Mutating a minibinder against a YdhG-like protein

The target is a YdhG-like domain-containing protein from Chloroflexota.

Target sequence: MRESHFLASAEVDRYLAFAPGPLKEIALELRNMVASVCPEATERILWGGLSYHNSRHGGPVKGAICQIELRRDHVRLSFIHGVRLMDRTSLLGGDRLSKRFLVLKSIEAAPWGEIRQLIEEAARLDPSTLTPLFHGKG

Starting binder sequence: MTNRERSEAYVALLEAYLKLARLYRKGKGDKAAQRKAVRKFEAVLKKYQKDHPAYVELSEERFLKVVKKYS

Co-folded model of the target and the binder:
């Protein structure tokens, strides 16, 4: 029997209570996207954001799929393993070894089809099967 | 239904929703066009709700809230 590992809607609403309305709507649609792509994902409030991981691949870092992070004037969709994703239209920013992100300022301008593909790829990443890129520098 | 099929249906729902919001804002005074757009949204939403894991509800109420807010 499958159980949902998503937080209750009331808890998410409380977390989002002080977000500007347009940003809250972006965050909620991203949340719907994660649920539709990977209903088995585990949702937690970690590091000041909504964090999603695939428990088959590990905990919130090792098995990370994505995070929804509210900023002052935008929403970030971030990927801890973003360097491993096929970013076909060069949407992802970031200069860290592995983490990448997408900046979303309006729900109408967001590239929802590409977002779906990135989340799908992130959900399929099994870090235990990935070859290490570097030891030391990134 | 596979996760890919379900998530692609969600993208289609969301894109229909955004298209309807744009048409609603531009179609001020054209109630027939607005009613047709709402009916199409309801059809896609009904299909999505049938297959969707339950956590966040999409509804006509949410659609109208967004349309009013961004009008």
């Amino acid at each position: 029997m499958r159980e949902s590992h998503f937080l209750a809607s009331a808890e998410v609403d409380r977390y989002l209570a002080f977000a500007p309305g347009p940003l809250k709507e972006i965050a909620l649609e991203l949340r719907n996207m994660v649920a539709s792509v990977c209903p088995e994902a585990t949702e937690r409030i970690l590091w000041g954001g909504l964090s999603y991981h695939n428990s088959r691949h590990g905990g919130p870092v090792k098995g990370a799929i994505c995070q929804i992070e509210l900023r002052r004037d935008h929403v970030r969709l971030s990927f801890i393993h973003g360097v491993r994703l096929m970013d076909r239209t060069s949407l992802l920013g970031g200069d860290r070894l592995s983490k990448r992100f997408l900046v979303l300022k309006s729900i109408e301008a967001a590239p929802w089809g590409e977002i779906r593909q990135l989340i799908e790829e992130a959900a399929r990443l099994d870090p235990s099967t990935l070859t290490p890129l570097f030891h030391g520098k990134g | 239904m596979t996760n890919r099929e379900r998530s692609e249906a969600y993208v289609a729902l969301l894109e229909a929703y955004l298209k309807l919001a744009r048409l609603y804002r531009k179609g001020k005074g054209d109630k027939a066009a607005q009613r047709k757009a709402v009916r199409k949204f309801e059809a896609v939403l009904k299909k999505y709700q049938k297959d969707h894991p339950a956590y966040v509800e999409l509804s006509e109420e949410r659609f109208l809230k967004v349309v009013k807010k961004y009008s």

All structures here are computed, and whether a mutation helps or hurts binding is a prediction that no measurement has checked.

1. What does L14M do to the starting binder, whose L14 sits in helix 1 and packs against target E29 and W112? The predicted effect is neutral. M14 touches the same target residues, probably because methionine is hydrophobic, close to leucine in volume and flexible enough to fill the same space. The starting binder remains the template, meaning the best design so far and the one on which the next variant is built.

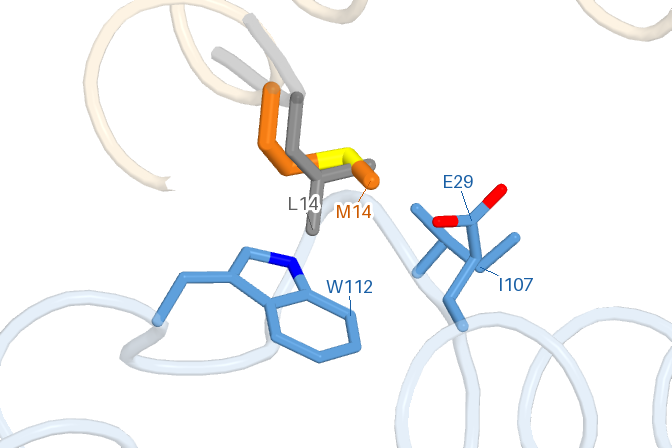
L14M is shown beside target E29, I107 and W112, with the old side chain gray, the new one orange and target residues blue, as in all the close-ups. The close-ups each come from a single predicted structure, whose polar contacts are dashed; some don't hold up in repeat predictions, and the text doesn't count them.

2. Binder Q49 in helix 2 and A54 and E61 in helix 3 have no steady contact with the target, so how does Q49R+A54K+E61R fare? The predicted effect is positive, and this variant becomes the template. None of the new side chains holds a steady contact either, so direct interactions do not explain the gain. The added positive charge may suit a target site with several glutamates, or the mutations may help the binder's own helices. Because they arrive together, none can be given the credit.

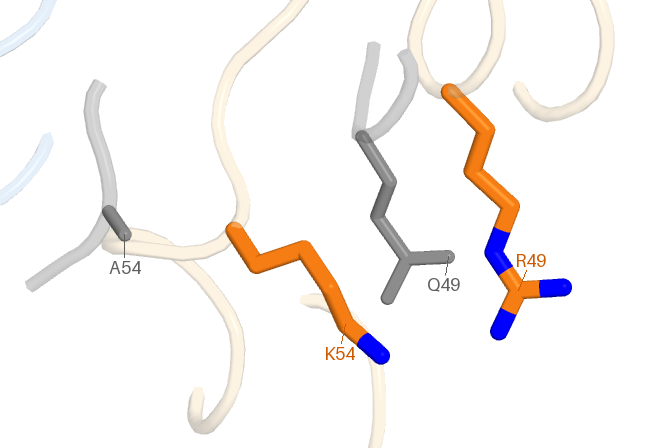
A54K and Q49R are shown, with no target residue near enough to be drawn.

3. What follows from Y17K, which puts a positive charge on binder helix 1 in place of a tyrosine with no steady target contact? Here the predicted effect is negative, and Y17 stays. K17 forms a salt bridge with target E29, but binder R62 loses its own bridge to that glutamate, and binder R6 comes away from target P39. The lysine seems to take over an existing interaction instead of adding one. Removing the aromatic ring may also cost some packing within the binder.

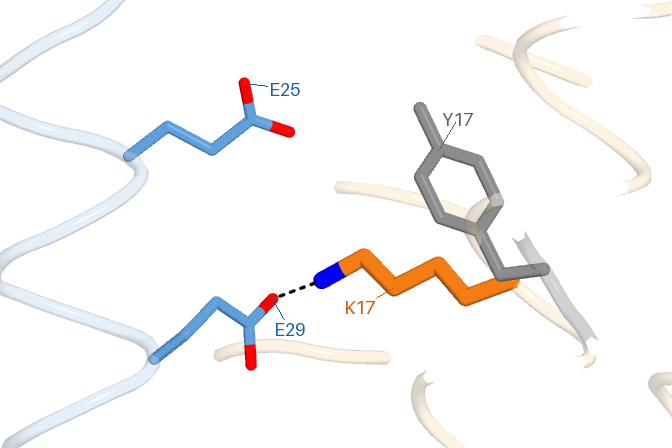
Y17K is shown with target E25 and E29.

4. How does L14W change things, with an indole ring replacing the binder leucine that lies against target E29 and W112? The predicted effect is strongly negative, so the template keeps L14. The variant cannot be placed on the target with confidence, which leaves no reliable new contacts to describe. Since methionine is tolerated here, the likely problem is size and shape: a broad, rigid ring may not fit between the binder helix and the target surface.

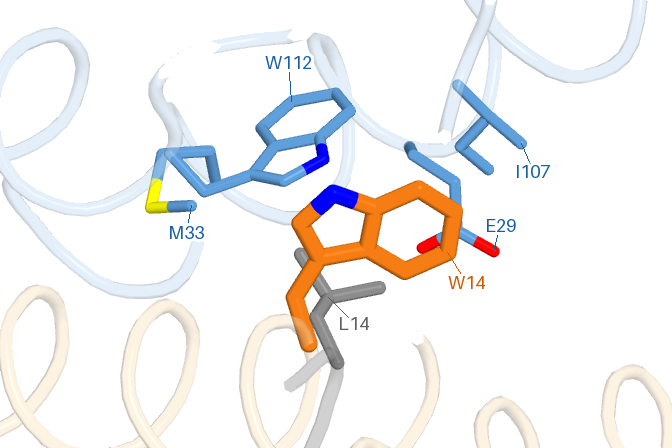
L14W is laid onto the template's pose, next to target E29, M33, I107 and W112.

5. In binder helix 1, E8 packs against target R116 and V11 against M33, W112, G113 and R116, while R62 in helix 3 forms salt bridges with target E25 and E29. What is the result of E8L+V11I+R62N? The predicted effect is negative, and the template is unchanged. L8 still lies against R116, I11 keeps only M33 and R116, and N62 merely grazes target L28 and E29. Binder R4 also loses its salt bridge to target E120. New contacts elsewhere, including a hydrogen bond from binder Y17 to target E25 and a salt bridge from binder R61 to target D13, apparently fail to compensate. Lost charge pairing and a poorer fit at position 11 are both plausible causes, and this variant cannot separate them.

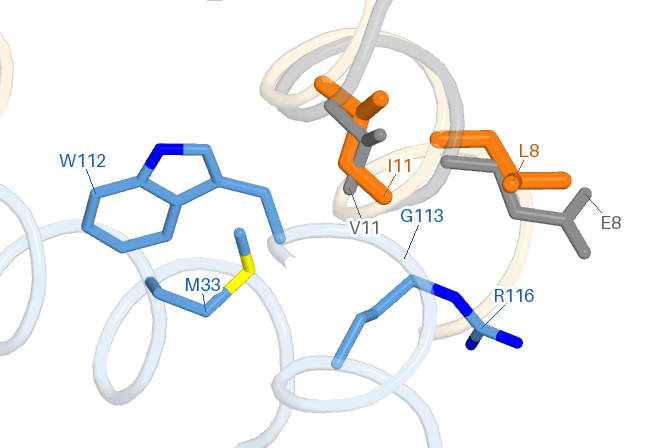
V11I and E8L are shown with target M33, W112, G113 and R116.

6. Binder R6, early in helix 1, hydrogen-bonds to the backbone of target S36 and packs against P39. What happens with R6I? The predicted effect is positive, and I6 is carried into the new template. The isoleucine only brushes S36, while binder N3 loses its packing against target V37 and binder V11 its packing against G113. The contacts therefore do not account for the improvement. One possibility is that holding a long, flexible arginine in place costs more than its hydrogen bond returns.

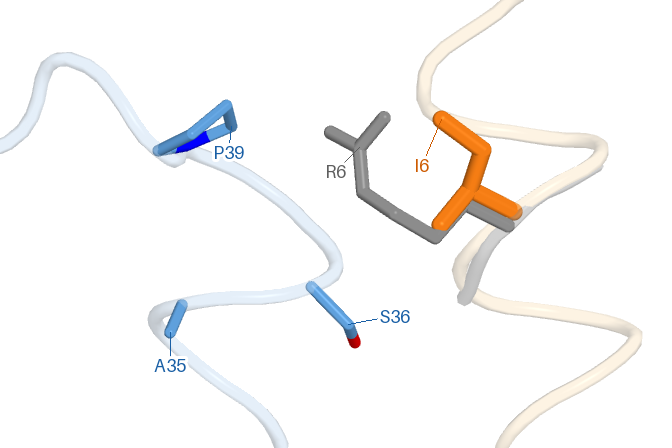
R6I is shown with target A35, S36 and P39.

7. In binder helix 1, N3 rests on target P39 and R25 lightly touches target E108, while L58 in helix 3 has no steady contact. How does N3R+R25Y+L58R compare with the template? Its predicted effect is strongly negative, and none of these mutations is kept. R3 forms a salt bridge with target E40 and R58 forms one with E29, while Y25 makes no steady contact. Meanwhile, binder R4 loses its bridge to target E120 and binder S7 stops packing against S36. The new charge pairs may come at the price of shifting the start of helix 1, though the loss cannot be assigned to any one mutation.

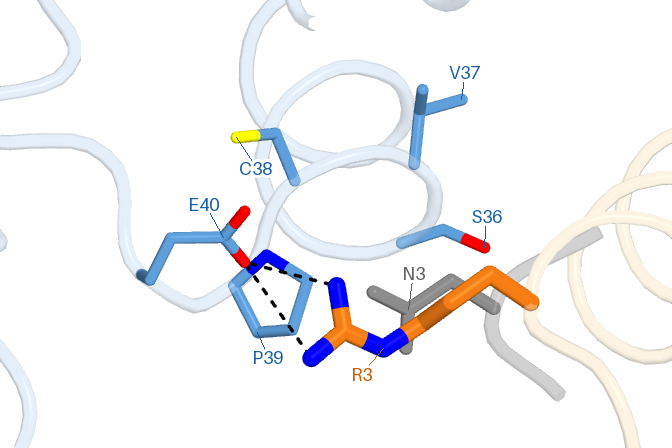
N3R is shown with target S36, V37, C38, P39 and E40.

8. What does N3A do on its own, shortening the binder side chain that packs against target P39? The predicted effect is negative, so N3 is retained. A3 makes only faint contact with target S36 and V37 and no longer packs on the proline. Asparagine appears to have a useful reach toward this target loop. It also often caps the start of a helix, a role that alanine's side chain cannot play.

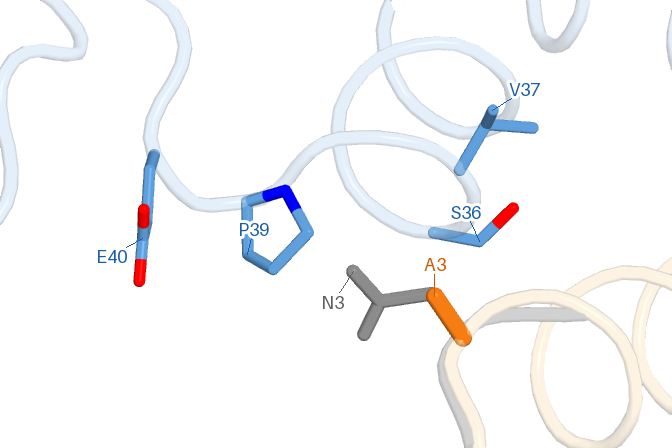
N3A is shown with target S36, V37, P39 and E40.

9. Binder I6 skims target S36, and binder Y10, also in helix 1, hydrogen-bonds to the side chain and backbone of target E29 while packing against N32, M33 and S36. What comes of I6V+Y10F? This pair has a negative predicted effect, and the template stands. V6 packs against S36, and F10 preserves the ring's contacts with N32, M33 and S36, but the hydrogen bonds to E29 are gone. The missing hydroxyl is the likelier cause, although a contribution from I6V cannot be excluded.

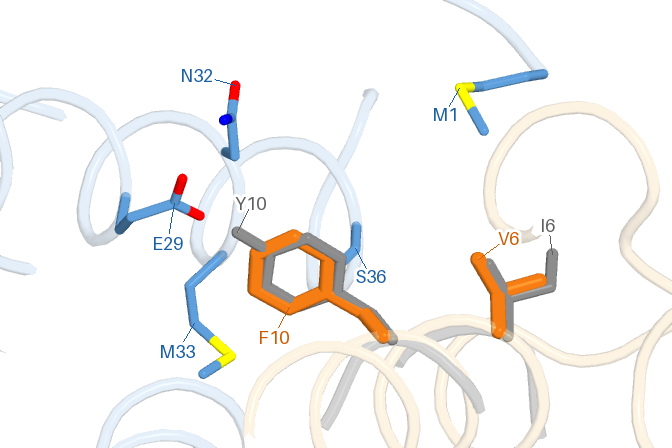
Y10F and I6V are shown with target M1, E29, N32, M33 and S36.

10. What about V11M, at the binder valine that sits among target M33, W112 and R116? The predicted effect is strongly negative, and V11 stays. No dependable binding arrangement emerges for the variant. The space probably suits a short hydrophobic side chain, and a longer one may hold the helix away from the target. That reading agrees with variant 5, where the slightly larger isoleucine touches less of the target than valine does.

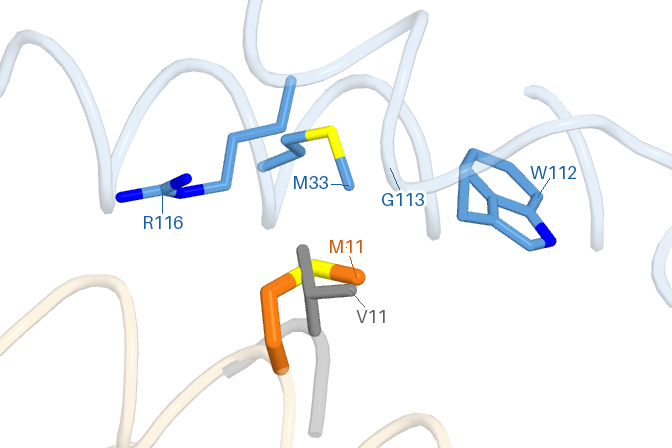
V11M is shown with target M33, W112, G113 and R116.

11. Binder Y10 lays its ring on target N32, M33 and S36 and hydrogen-bonds to E29, so what does Y10N do? For this variant the predicted effect is strongly negative, and the tyrosine is kept. The position of the binder on the target becomes uncertain. Asparagine can form hydrogen bonds, but it is probably too short to reach E29 as tyrosine does, and it offers no ring for packing. Together with the milder loss in variant 9, this suggests that the ring matters as well as the hydroxyl.

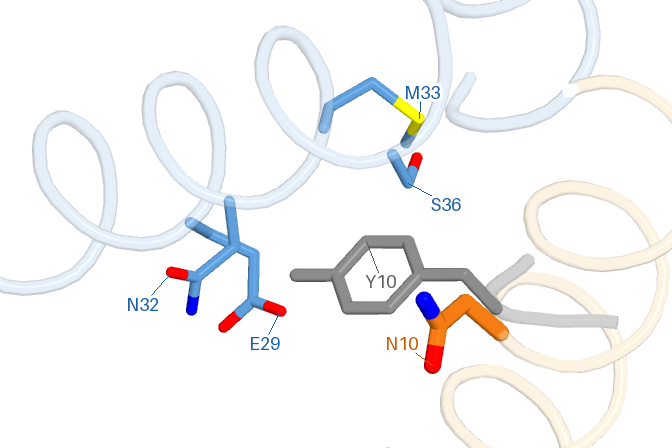
Y10N is laid onto the template's pose, next to target E29, N32, M33 and S36.

12. Binder R4 forms a salt bridge with target E120 but also lies near the like charges of target R116 and R124, and binder R25 is in light contact with target E108. How does R4H+R25K, at opposite ends of helix 1, turn out? The predicted effect is neutral, and the template does not change. H4 packs against E120 and hydrogen-bonds to it, while K25 has no steady contact. A mostly uncharged histidine may give up the salt bridge but escape the repulsion, leaving little net difference.

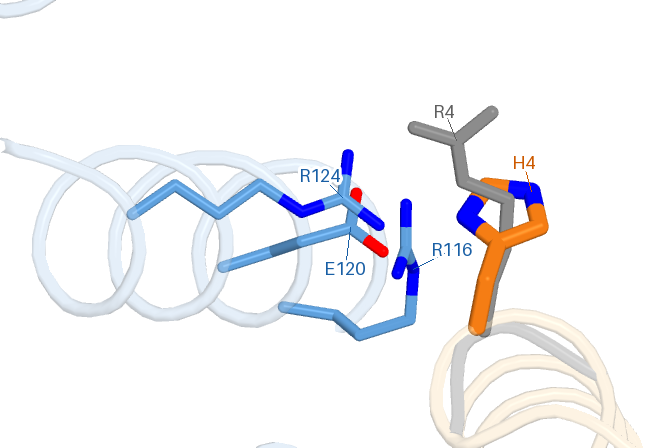
R4H is shown with target R116, E120 and R124.

13. What is the outcome of N3S+Y55H+R62Y, given that binder N3 packs against target P39 and, in binder helix 3, Y55 grazes target S36 and R62 pairs with E29? The predicted effect is strongly negative, and all three original residues remain. The variant has no trustworthy placement on the target. Shortening N3 is already unfavorable in variant 8, and tyrosine cannot supply the charge that R62 presents to E29. Either could contribute, as could the change at position 55.

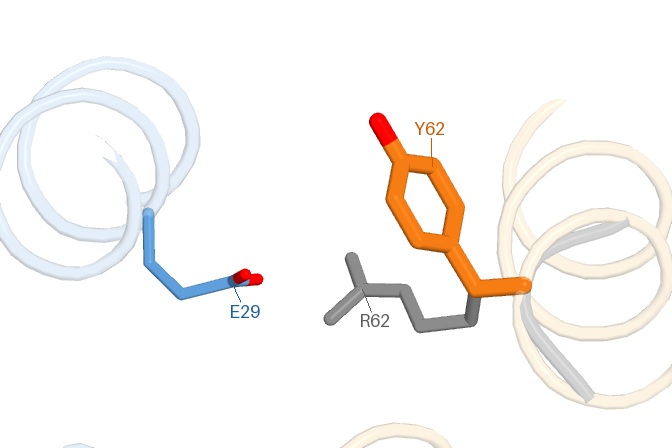
R62Y is laid onto the template's pose, next to target E29.

14. What does the charge reversal E15K do in binder helix 1, where the glutamate just touches target W112 and G113? The predicted effect is neutral, so the template keeps E15. K15 retains only a slight contact with G113. Neither side chain has a charged partner on the target, which probably explains why the sign of the charge makes so little difference.

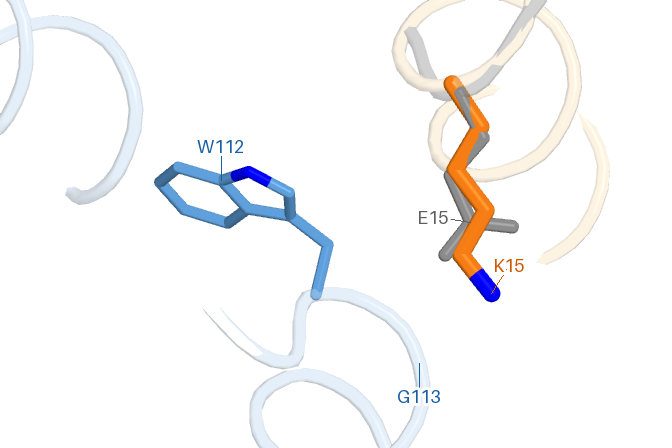
E15K is shown with target W112 and G113.

15. Neither M1, at the binder's N-terminus, nor L58, in its helix 3, has a steady target contact. How does M1Q+L58N fare? The predicted effect is positive, and the variant becomes the template. Q1 and N58 form no steady contacts either, so the interface offers no direct explanation. Both mutations exchange a hydrophobic side chain for a polar amide, which may be better suited to positions exposed to water. Their separate contributions are unknown.

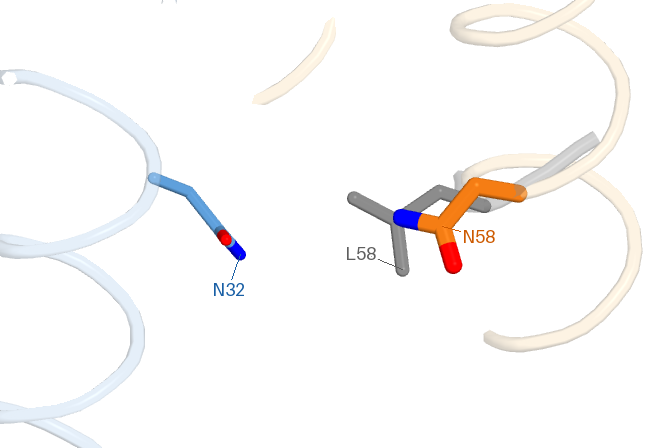
L58N is shown with target N32.

16. In binder helix 1, L14 packs against target E29 and W112 and R22 brushes target E108, while Y55 in helix 3 brushes target S36. What does L14E+R22K+Y55F do? The predicted effect is strongly negative, and the template is retained. The modelled complex is too uncertain to yield new contacts. L14E is the main suspect on chemical grounds, since it would put a negative charge into a hydrophobic contact and right beside target E29. The variant does not test it alone, however.

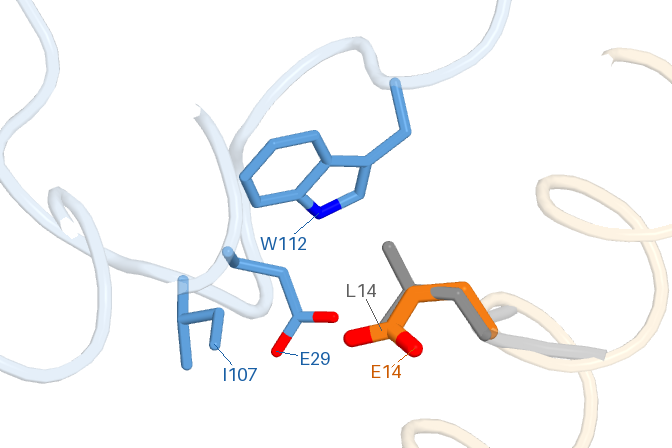
L14E is laid onto the template's pose, next to target E29, I107 and W112.

17. What does Y55F do by itself, removing the hydroxyl from the binder tyrosine that lightly touches target S36? The predicted effect is neutral, and Y55 stays in the template. F55 touches S36 just as lightly, so the hydroxyl seems dispensable here. This also points to L14E, R22K or their combination as the source of the loss in variant 16.

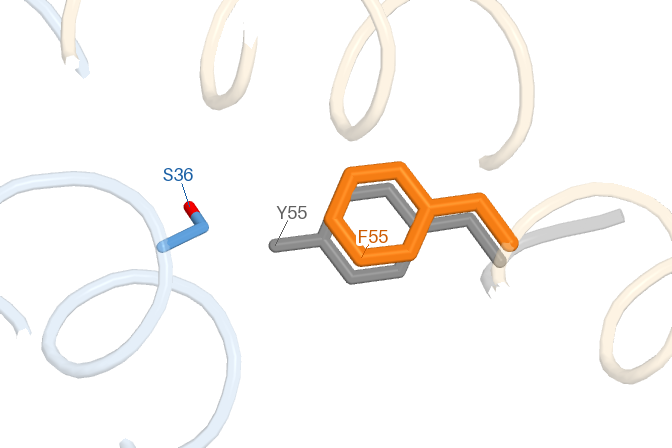
Y55F is shown with target S36.

The best design overall is variant 15, which carries M1Q+R6I+Q49R+A54K+L58N+E61R relative to the starting binder. Its predicted binding is far better than that of the start, and its interface is modelled with confidence.

Final binder sequence: QTNREISEAYVALLEAYLKLARLYRKGKGDKAAQRKAVRKFEAVLKKYRKDHPKYVENSERRFLKVVKKYS

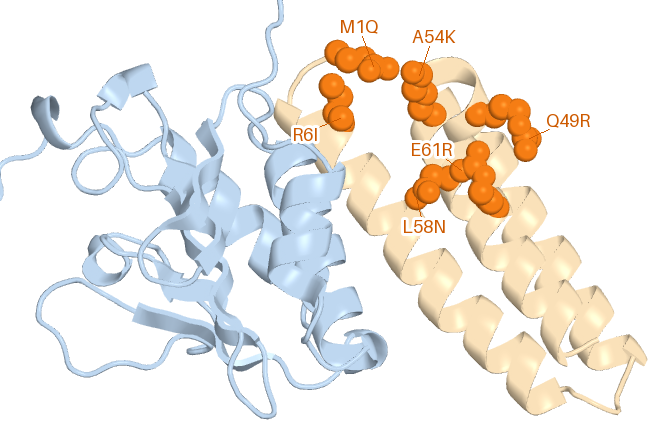
The whole final complex is shown with the target pale blue, the binder pale orange and the side chains that differ from the start as orange spheres.

On this target, the predictions favor a binder whose helix 1 carries the interface through closely fitted side chains at positions 10, 11 and 14. Position 10 favors tyrosine, with a ring to cover target N32, M33 and S36 and a hydroxyl to reach E29. Position 11 favors a small hydrophobic residue, valine, against target M33, W112 and R116. Position 14 takes leucine or methionine against target E29 and W112. On either side of this core, binder S7 hydrogen-bonds to target R116 and binder L18 packs against target I107 and E108, though neither is tested by mutation.

Around the edges, the predictions favor asparagine at binder position 3, against target P39, and isoleucine over arginine at position 6. Binder R62 pairs with target E29 and looks worth keeping, although it is only ever replaced alongside other mutations. Binder R4 and R25 pair with target E120 and E108 but tolerate a joint change to histidine and lysine, and positions 15 and 55 also allow some latitude. Every predicted gain comes from the fringe of the interface or beyond it, where the mutations kept are mostly polar or positively charged.

The predictions argue against lengthening the side chain at binder position 11, stripping the ring or probably the hydroxyl from position 10, and placing a bulky ring or probably an acid at position 14. They also caution against adding salt bridges that come at the expense of existing contacts, especially to target E29, which already has partners in the binder.